Engineer: Our target is a bacterial DUF5318 domain-containing protein.

Its sequence: MVDYSLARRATLQAVARGQVPLSDVCDAHPYLLRAAKFHGEPTNEPCPVCRKELLTRVSYTYGDALGEYNGRIKATRELEEMEHEIHEFRVYVVEVCQGCAWNHLALTFVLGHGRAPQRSGGRRRTRADQLTADG

The starting design, an 82-residue minibinder: GNEEIVEERKERFKRILERFEYILYEMKEELYPEAFKKMGDLYEEVEDFVKRNPENKEGISLFGKVINSSHLVSQLKKIFPQ

What is the site like?

Analyst: Every structure and binding outcome here comes from computational prediction, not measurement. The binder's third helix lies against target strands bearing Tyr60, Tyr62, Tyr92, Val94 and Leu105, with its first helix alongside. The site also includes the target's charged Asp27 and Arg72.

Engineer: Call the best design so far the template. Consider Ser61Asp with Lys65Arg in the binder. Do they raise, lower, or preserve binding?

Analyst: They raise predicted binding. On helix 3, Asp61 turns serine's hydrogen bond with target Arg72 into a salt bridge, while position 65 switches its hydrogen bond from the backbone of target Glu68 to that of Asn70. Charge pairing plausibly helps, but neither mutation is isolated. Both enter the template.

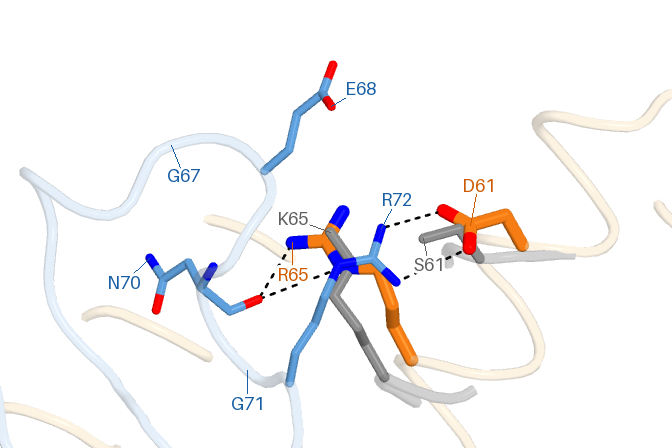
Ser61Asp and Lys65Arg, with old side chains gray, new ones orange, and target residues including Glu68, Asn70 and Arg72 blue. Only one of the repeated predictions is pictured each time, with dashes for its possible hydrogen bonds; the discussion ignores those that don't recur across predictions.

Engineer: Do Glu18Asp and Tyr25Phe cost us anything?

Analyst: No, predicted binding holds. On helix 1, position 18 has no lasting target contact with either acid, and both rings at 25 only graze target Asp64. The template stays.

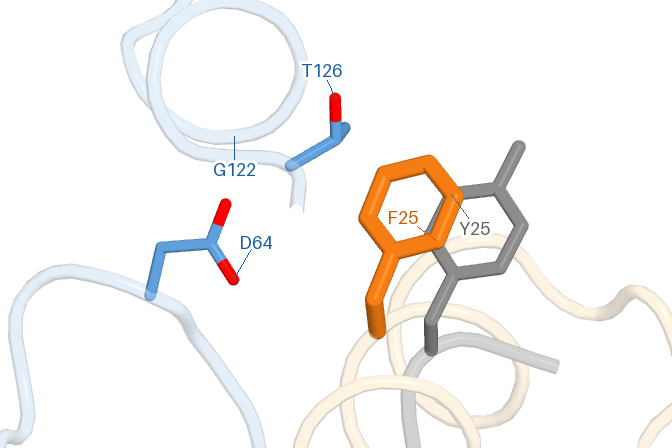
Tyr25Phe with target Asp64, Gly122 and Thr126.

Engineer: I need a binder at least as good as the template. Does Arg65Lys with Ser69Leu clear that bar?

Analyst: No, it is predicted to fall far short. Lys65 returns to the backbone of target Glu68. Ser69 hydrogen-bonds to target Tyr62, whereas leucine, lacking a hydroxyl, can only rest against it. Either mutation could be responsible.

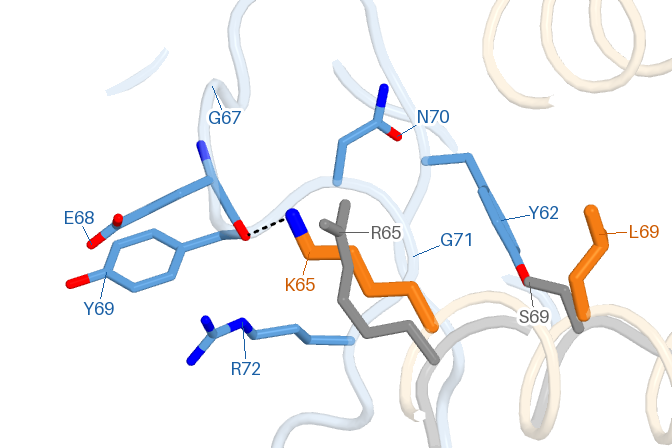
Arg65Lys and Ser69Leu with target Tyr62, Glu68, Asn70 and Arg72.

Engineer: Should Leu17Phe with Ser69Leu go into affinity maturation?

Analyst: No, the pair seems to undermine modelled binding severely. Position 17 stays off the target, while Leu69 again forfeits the hydrogen bond to target Tyr62. That shared loss makes Ser69Leu the likelier cause.

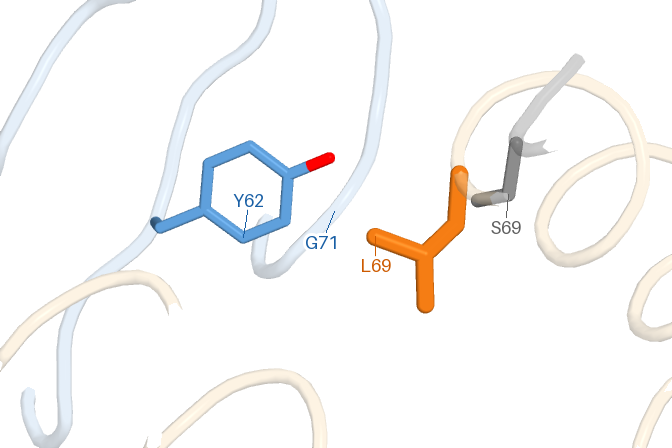
Ser69Leu with target Tyr62 and Gly71.

Engineer: What would you anticipate from Met27Leu with Leu72Tyr?

Analyst: A steep predicted decline. Met27, on helix 1, lies against target Tyr62 and Tyr92; leucine there engages neither. Leu72, on helix 3, nestles among target Tyr60, Tyr62 and Tyr92; tyrosine there contacts Tyr92 and Leu105 instead, and the binder shifts. This aromatic patch may be selective about shape.

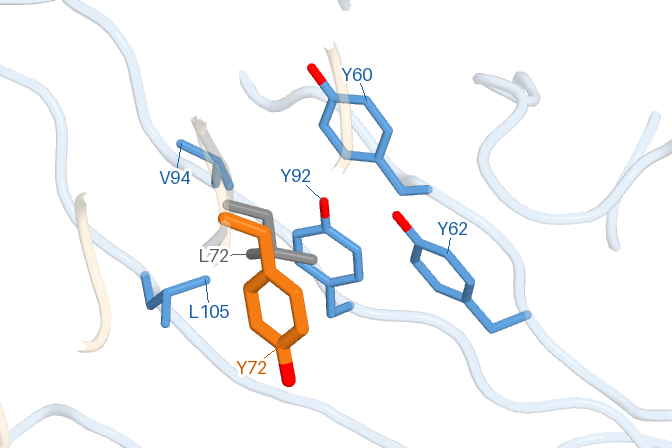
Leu72Tyr with target Tyr60, Tyr62, Tyr92 and Leu105.

Engineer: Is the design with Ile67Leu and Gln75His stronger or weaker than the template?

Analyst: Much weaker, as modelled. On helix 3, Leu67 keeps isoleucine's contact with target Tyr31 but loses His29. His75 retains glutamine's hydrogen bond to target Asn103 and adds contact with Val94. These modest changes don't readily explain so large a drop.

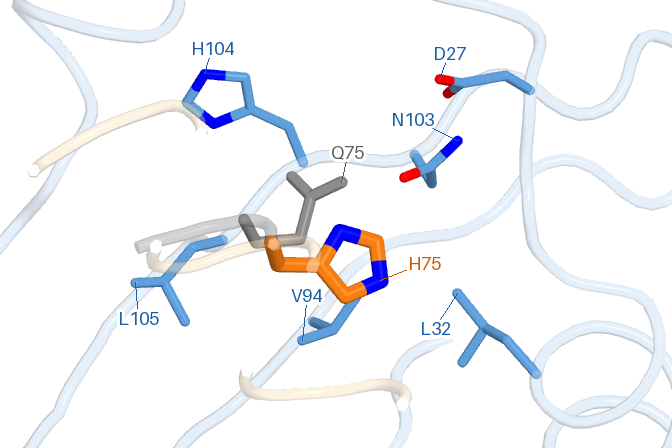
Gln75His with target Val94, Asn103 and Leu105.

Engineer: Consider Glu21Asp with Lys78Met. Is binding raised, lowered, or preserved?

Analyst: Lowered sharply, in the prediction. Lys78, late in helix 3, forms a salt bridge with target Asp27 and a hydrogen bond to the backbone of target Asp24. Uncharged methionine makes neither. That probably matters more than position 21, which goes from no stable contact to brushing target Arg127.

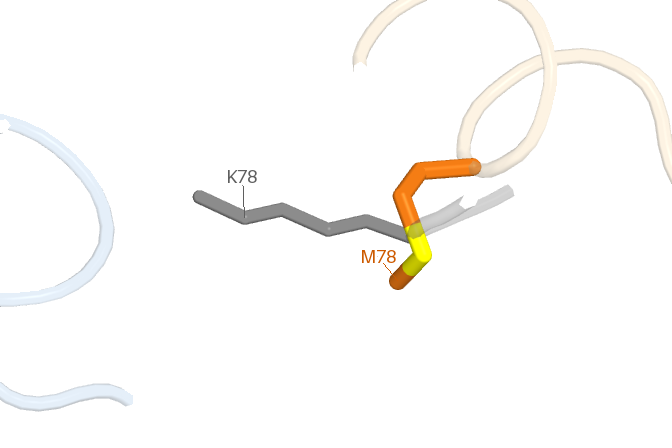
Lys78Met, with the old binder overlaid on the new pose and no target residue near enough to draw.

Engineer: Is there a cost to Ile60Val with Gly64Asp?

Analyst: None is predicted; binding holds. Position 60 stays off the target, and binder position 64 gives up only a glancing touch on target Tyr31. Contacts rearrange elsewhere without apparent net benefit, so the template stays.

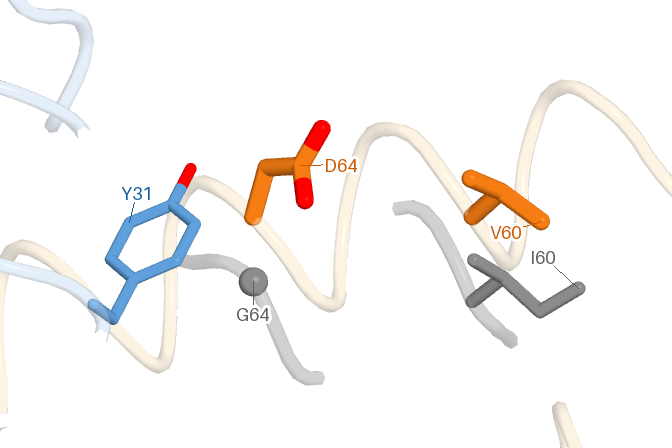
Ile60Val and Gly64Asp with target Tyr31.

Engineer: Does Met27Gly with Gly64Asp at least match the template?

Analyst: No, its predicted binding falls far short. Glycine has no side chain to replace methionine against target Tyr62 and Tyr92, and the backbone hydrogen bond to Tyr92 goes too. Since Gly64Asp is tolerated in the previous design, Met27Gly is the likely cause.

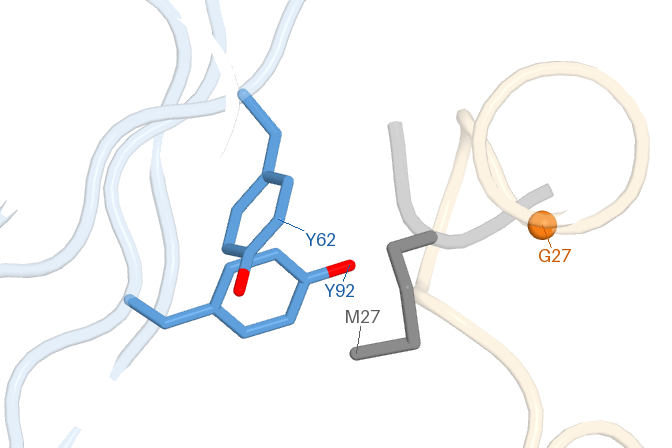
Met27Gly with target Tyr62 and Tyr92.

Engineer: Does Met27Gly with Ser69Lys belong in affinity maturation?

Analyst: No, it is expected to undermine binding badly. Gly27 only skims target Arg90 and Tyr92. The long Lys69 lies against target Tyr62 and hydrogen-bonds to the backbone of Asn70, replacing serine's bond to Tyr62. The binder also shifts, so blame is hard to divide.

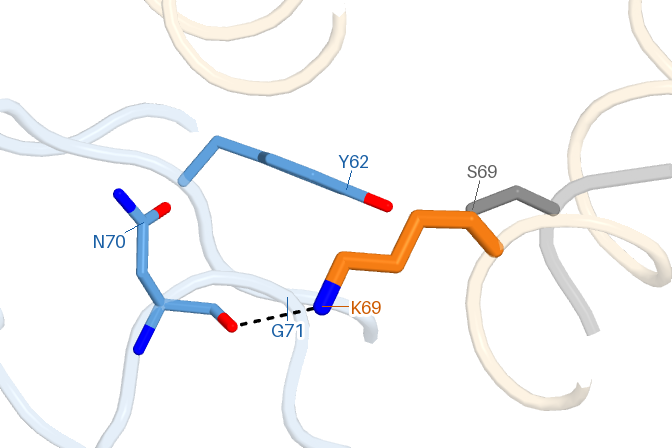
Ser69Lys with target Tyr62, Asn70 and Gly71.

Engineer: What would you expect from Lys28Met with Leu72Ala?

Analyst: A large decline in computed binding. On helix 1, Met28 still touches target Tyr62 and Gly63 but loses lysine's salt bridge with Glu88. Ala72 reaches only Tyr60 in the target's tyrosine cluster. Lost charge pairing and poorer filling could both contribute.

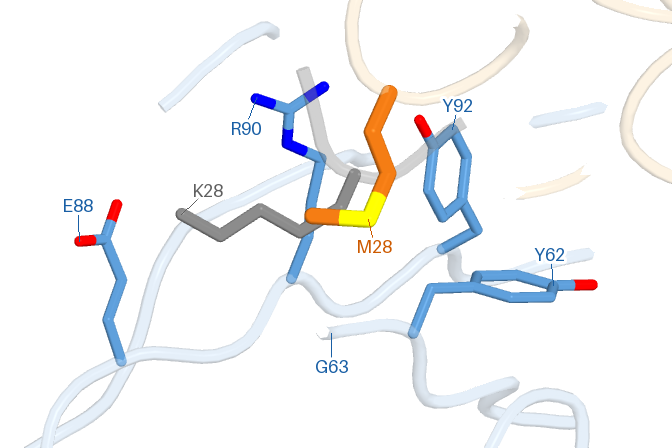
Lys28Met with target Tyr62, Gly63, Glu88 and Arg90.

Engineer: Is Leu24Tyr with Lys78Gln stronger or weaker than the template?

Analyst: Far weaker, by prediction. In the template, Leu24 contacts target Tyr62, Asn70 and Gly71, and Lys78 pairs with target Asp27. The new design cannot be placed reliably, so blaming added bulk or lost charge is conjecture.

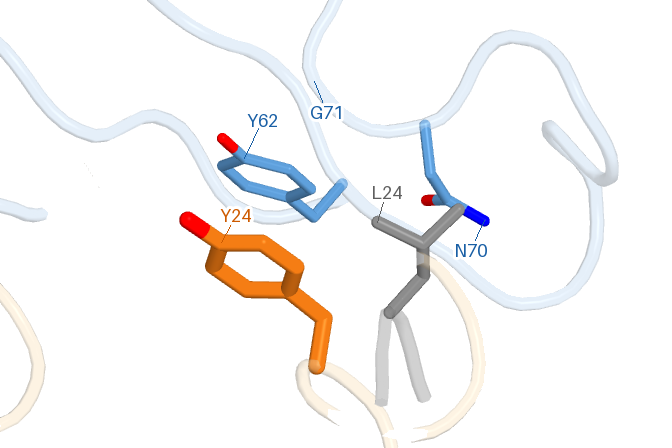
Leu24Tyr with target Tyr62, Asn70 and Gly71.

Engineer: Consider Leu17Phe with Asp61Arg. Do they raise, lower, or preserve binding?

Analyst: They preserve predicted binding. Position 17 remains off the interface, and Arg61 hardly meets target Arg72, losing aspartate's salt bridge. That bridge therefore seems dispensable, hinting that Lys65Arg matters more in the first design. The template keeps Leu17 and Asp61.

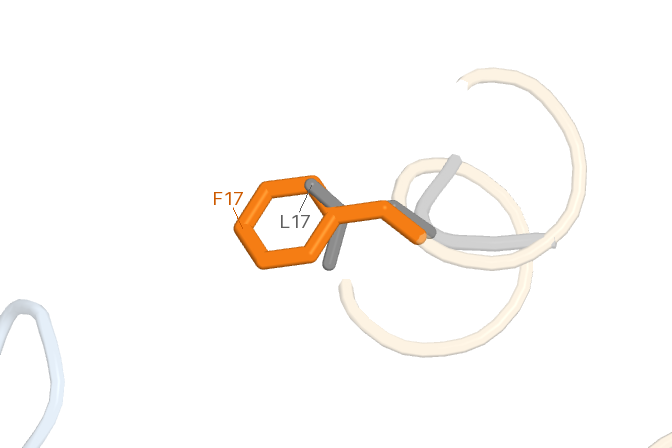
Leu17Phe, with the old binder overlaid on the new pose and no target residue near enough to draw.

Engineer: Do Tyr25Lys and Gln75Met cost us anything?

Analyst: No, they gain predicted binding. Lys25 settles against target Asp64, which tyrosine only grazes. Met75 trades glutamine's hydrogen bond to target Asn103 for packing across Val94, Asn103, His104 and Leu105. A flexible, nonpolar side chain plausibly suits that partly hydrophobic surface, though either mutation could help. Both join the template.

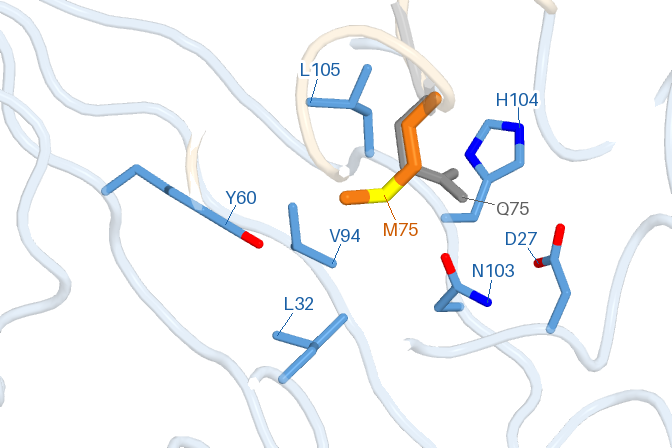
Gln75Met with target Val94, Asn103, His104 and Leu105.

Engineer: Does Arg65Lys with Met75Gln clear the bar this template sets?

Analyst: No, it is predicted to fall far below. Lys65 bonds to the backbone of target Glu68 instead of Asn70. Gln75 hydrogen-bonds to target Asn103 and the Leu105 backbone but loses packing against Val94 and Leu105. Either reversal could be costly.

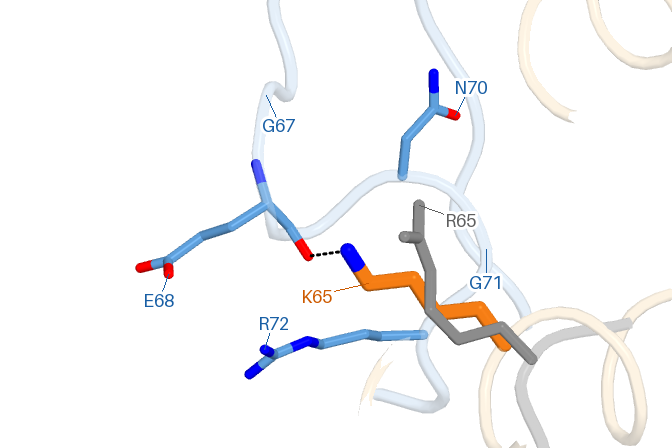
Arg65Lys with target Glu68, Asn70, Gly71 and Arg72.

Engineer: Should Glu18Asp with Ser69Leu go into affinity maturation?

Analyst: No, modelled binding suffers greatly. Position 18 still has no stable target contact, and Leu69 again loses the hydrogen bond to target Tyr62. Both Glu18Asp and Leu17Phe are tolerated in other designs, which points strongly to Ser69Leu.

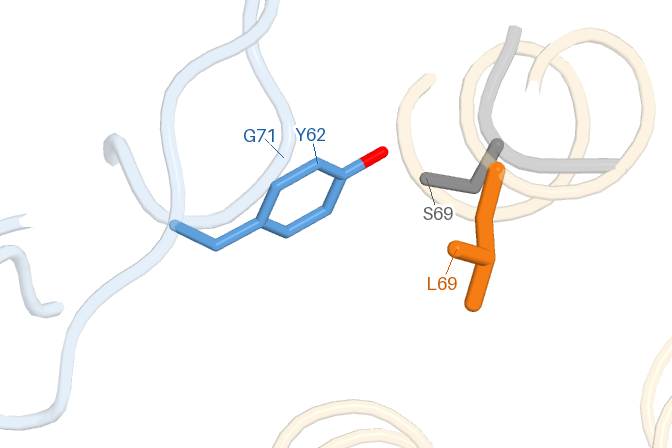
Ser69Leu beside target Tyr62 and Gly71.

Engineer: What outcome would you anticipate for Ser74Ala with Met75Gln?

Analyst: A large predicted decline. Neither serine nor alanine at 74 holds a target contact, while Gln75 again gives up packing against target Val94 and Leu105. Losing methionine is the likelier cause, although Ala74 could act indirectly.

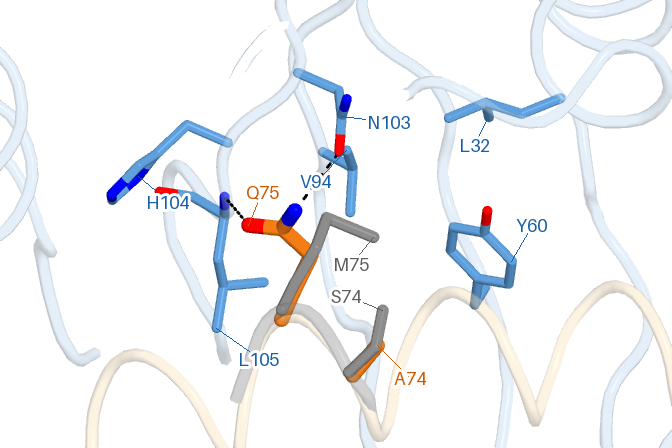
Ser74Ala and Met75Gln with target Val94, Asn103, His104 and Leu105.

Engineer: Is Gly1Ser with Met75Gln stronger or weaker than the template?

Analyst: Weaker, the prediction says. Position 1 has no stable target contact either way, so this comes close to isolating Met75Gln. Glutamine's hydrogen bonds to target Asn103 and the Leu105 backbone apparently don't repay the lost packing.

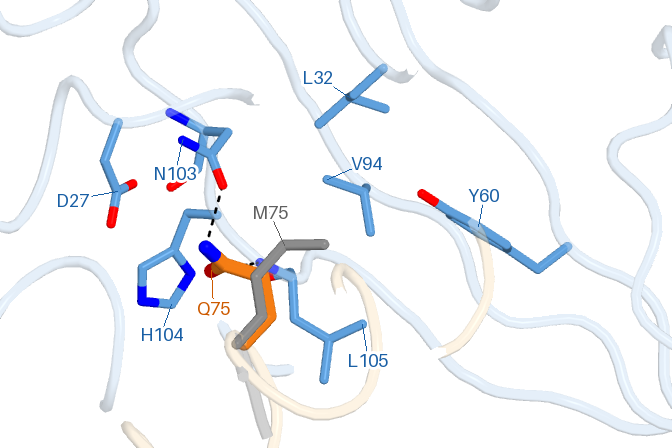
Met75Gln with target Val94, Asn103, His104 and Leu105.

Engineer: Which design is best overall?

Analyst: The one carrying Tyr25Lys, Ser61Asp, Lys65Arg and Gln75Met. It is predicted to bind far better than the start, with a confidently modelled interface.

Its sequence: GNEEIVEERKERFKRILERFEYILKEMKEELYPEAFKKMGDLYEEVEDFVKRNPENKEGIDLFGRVINSSHLVSMLKKIFPQ

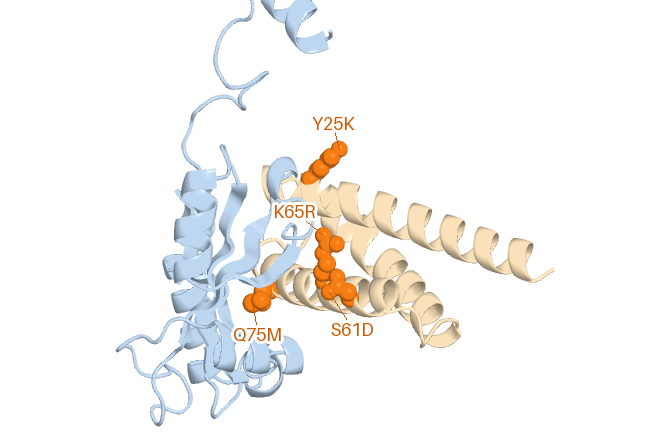
The final complex, with the target pale blue, the binder pale orange, and side chains that differ from the start as orange spheres.

Engineer: So what does this target want from a binder?

Analyst: The predictions favor a well-fitted nonpolar center: binder Leu24, Met27 and Leu72 against the target's tyrosine cluster, and Met75 across target Val94 and Leu105. Binder Ile67 meets target His29 and Tyr31. Binder His71, Leu76, Ile79 and Phe80 extend the interface, though no design varies them.

Around that center, they favor a small hydrogen-bonding serine at 69 for target Tyr62, arginine at 65 for the backbone of target Asn70, and lysines at 28 and 78 for target Glu88 and Asp27. Lysine at 25 may help beside target Asp64, while binder positions 17, 18, 60, 61 and 64 seem to tolerate the substitutions tried.

Because the mutations come in pairs, each preference is an inference. Still, the predictions argue against bulkier residues at 69, shrinking or reshaping 27 and 72, removing the charge at 28 or 78, and trading methionine's packing at 75 for glutamine's hydrogen bonds.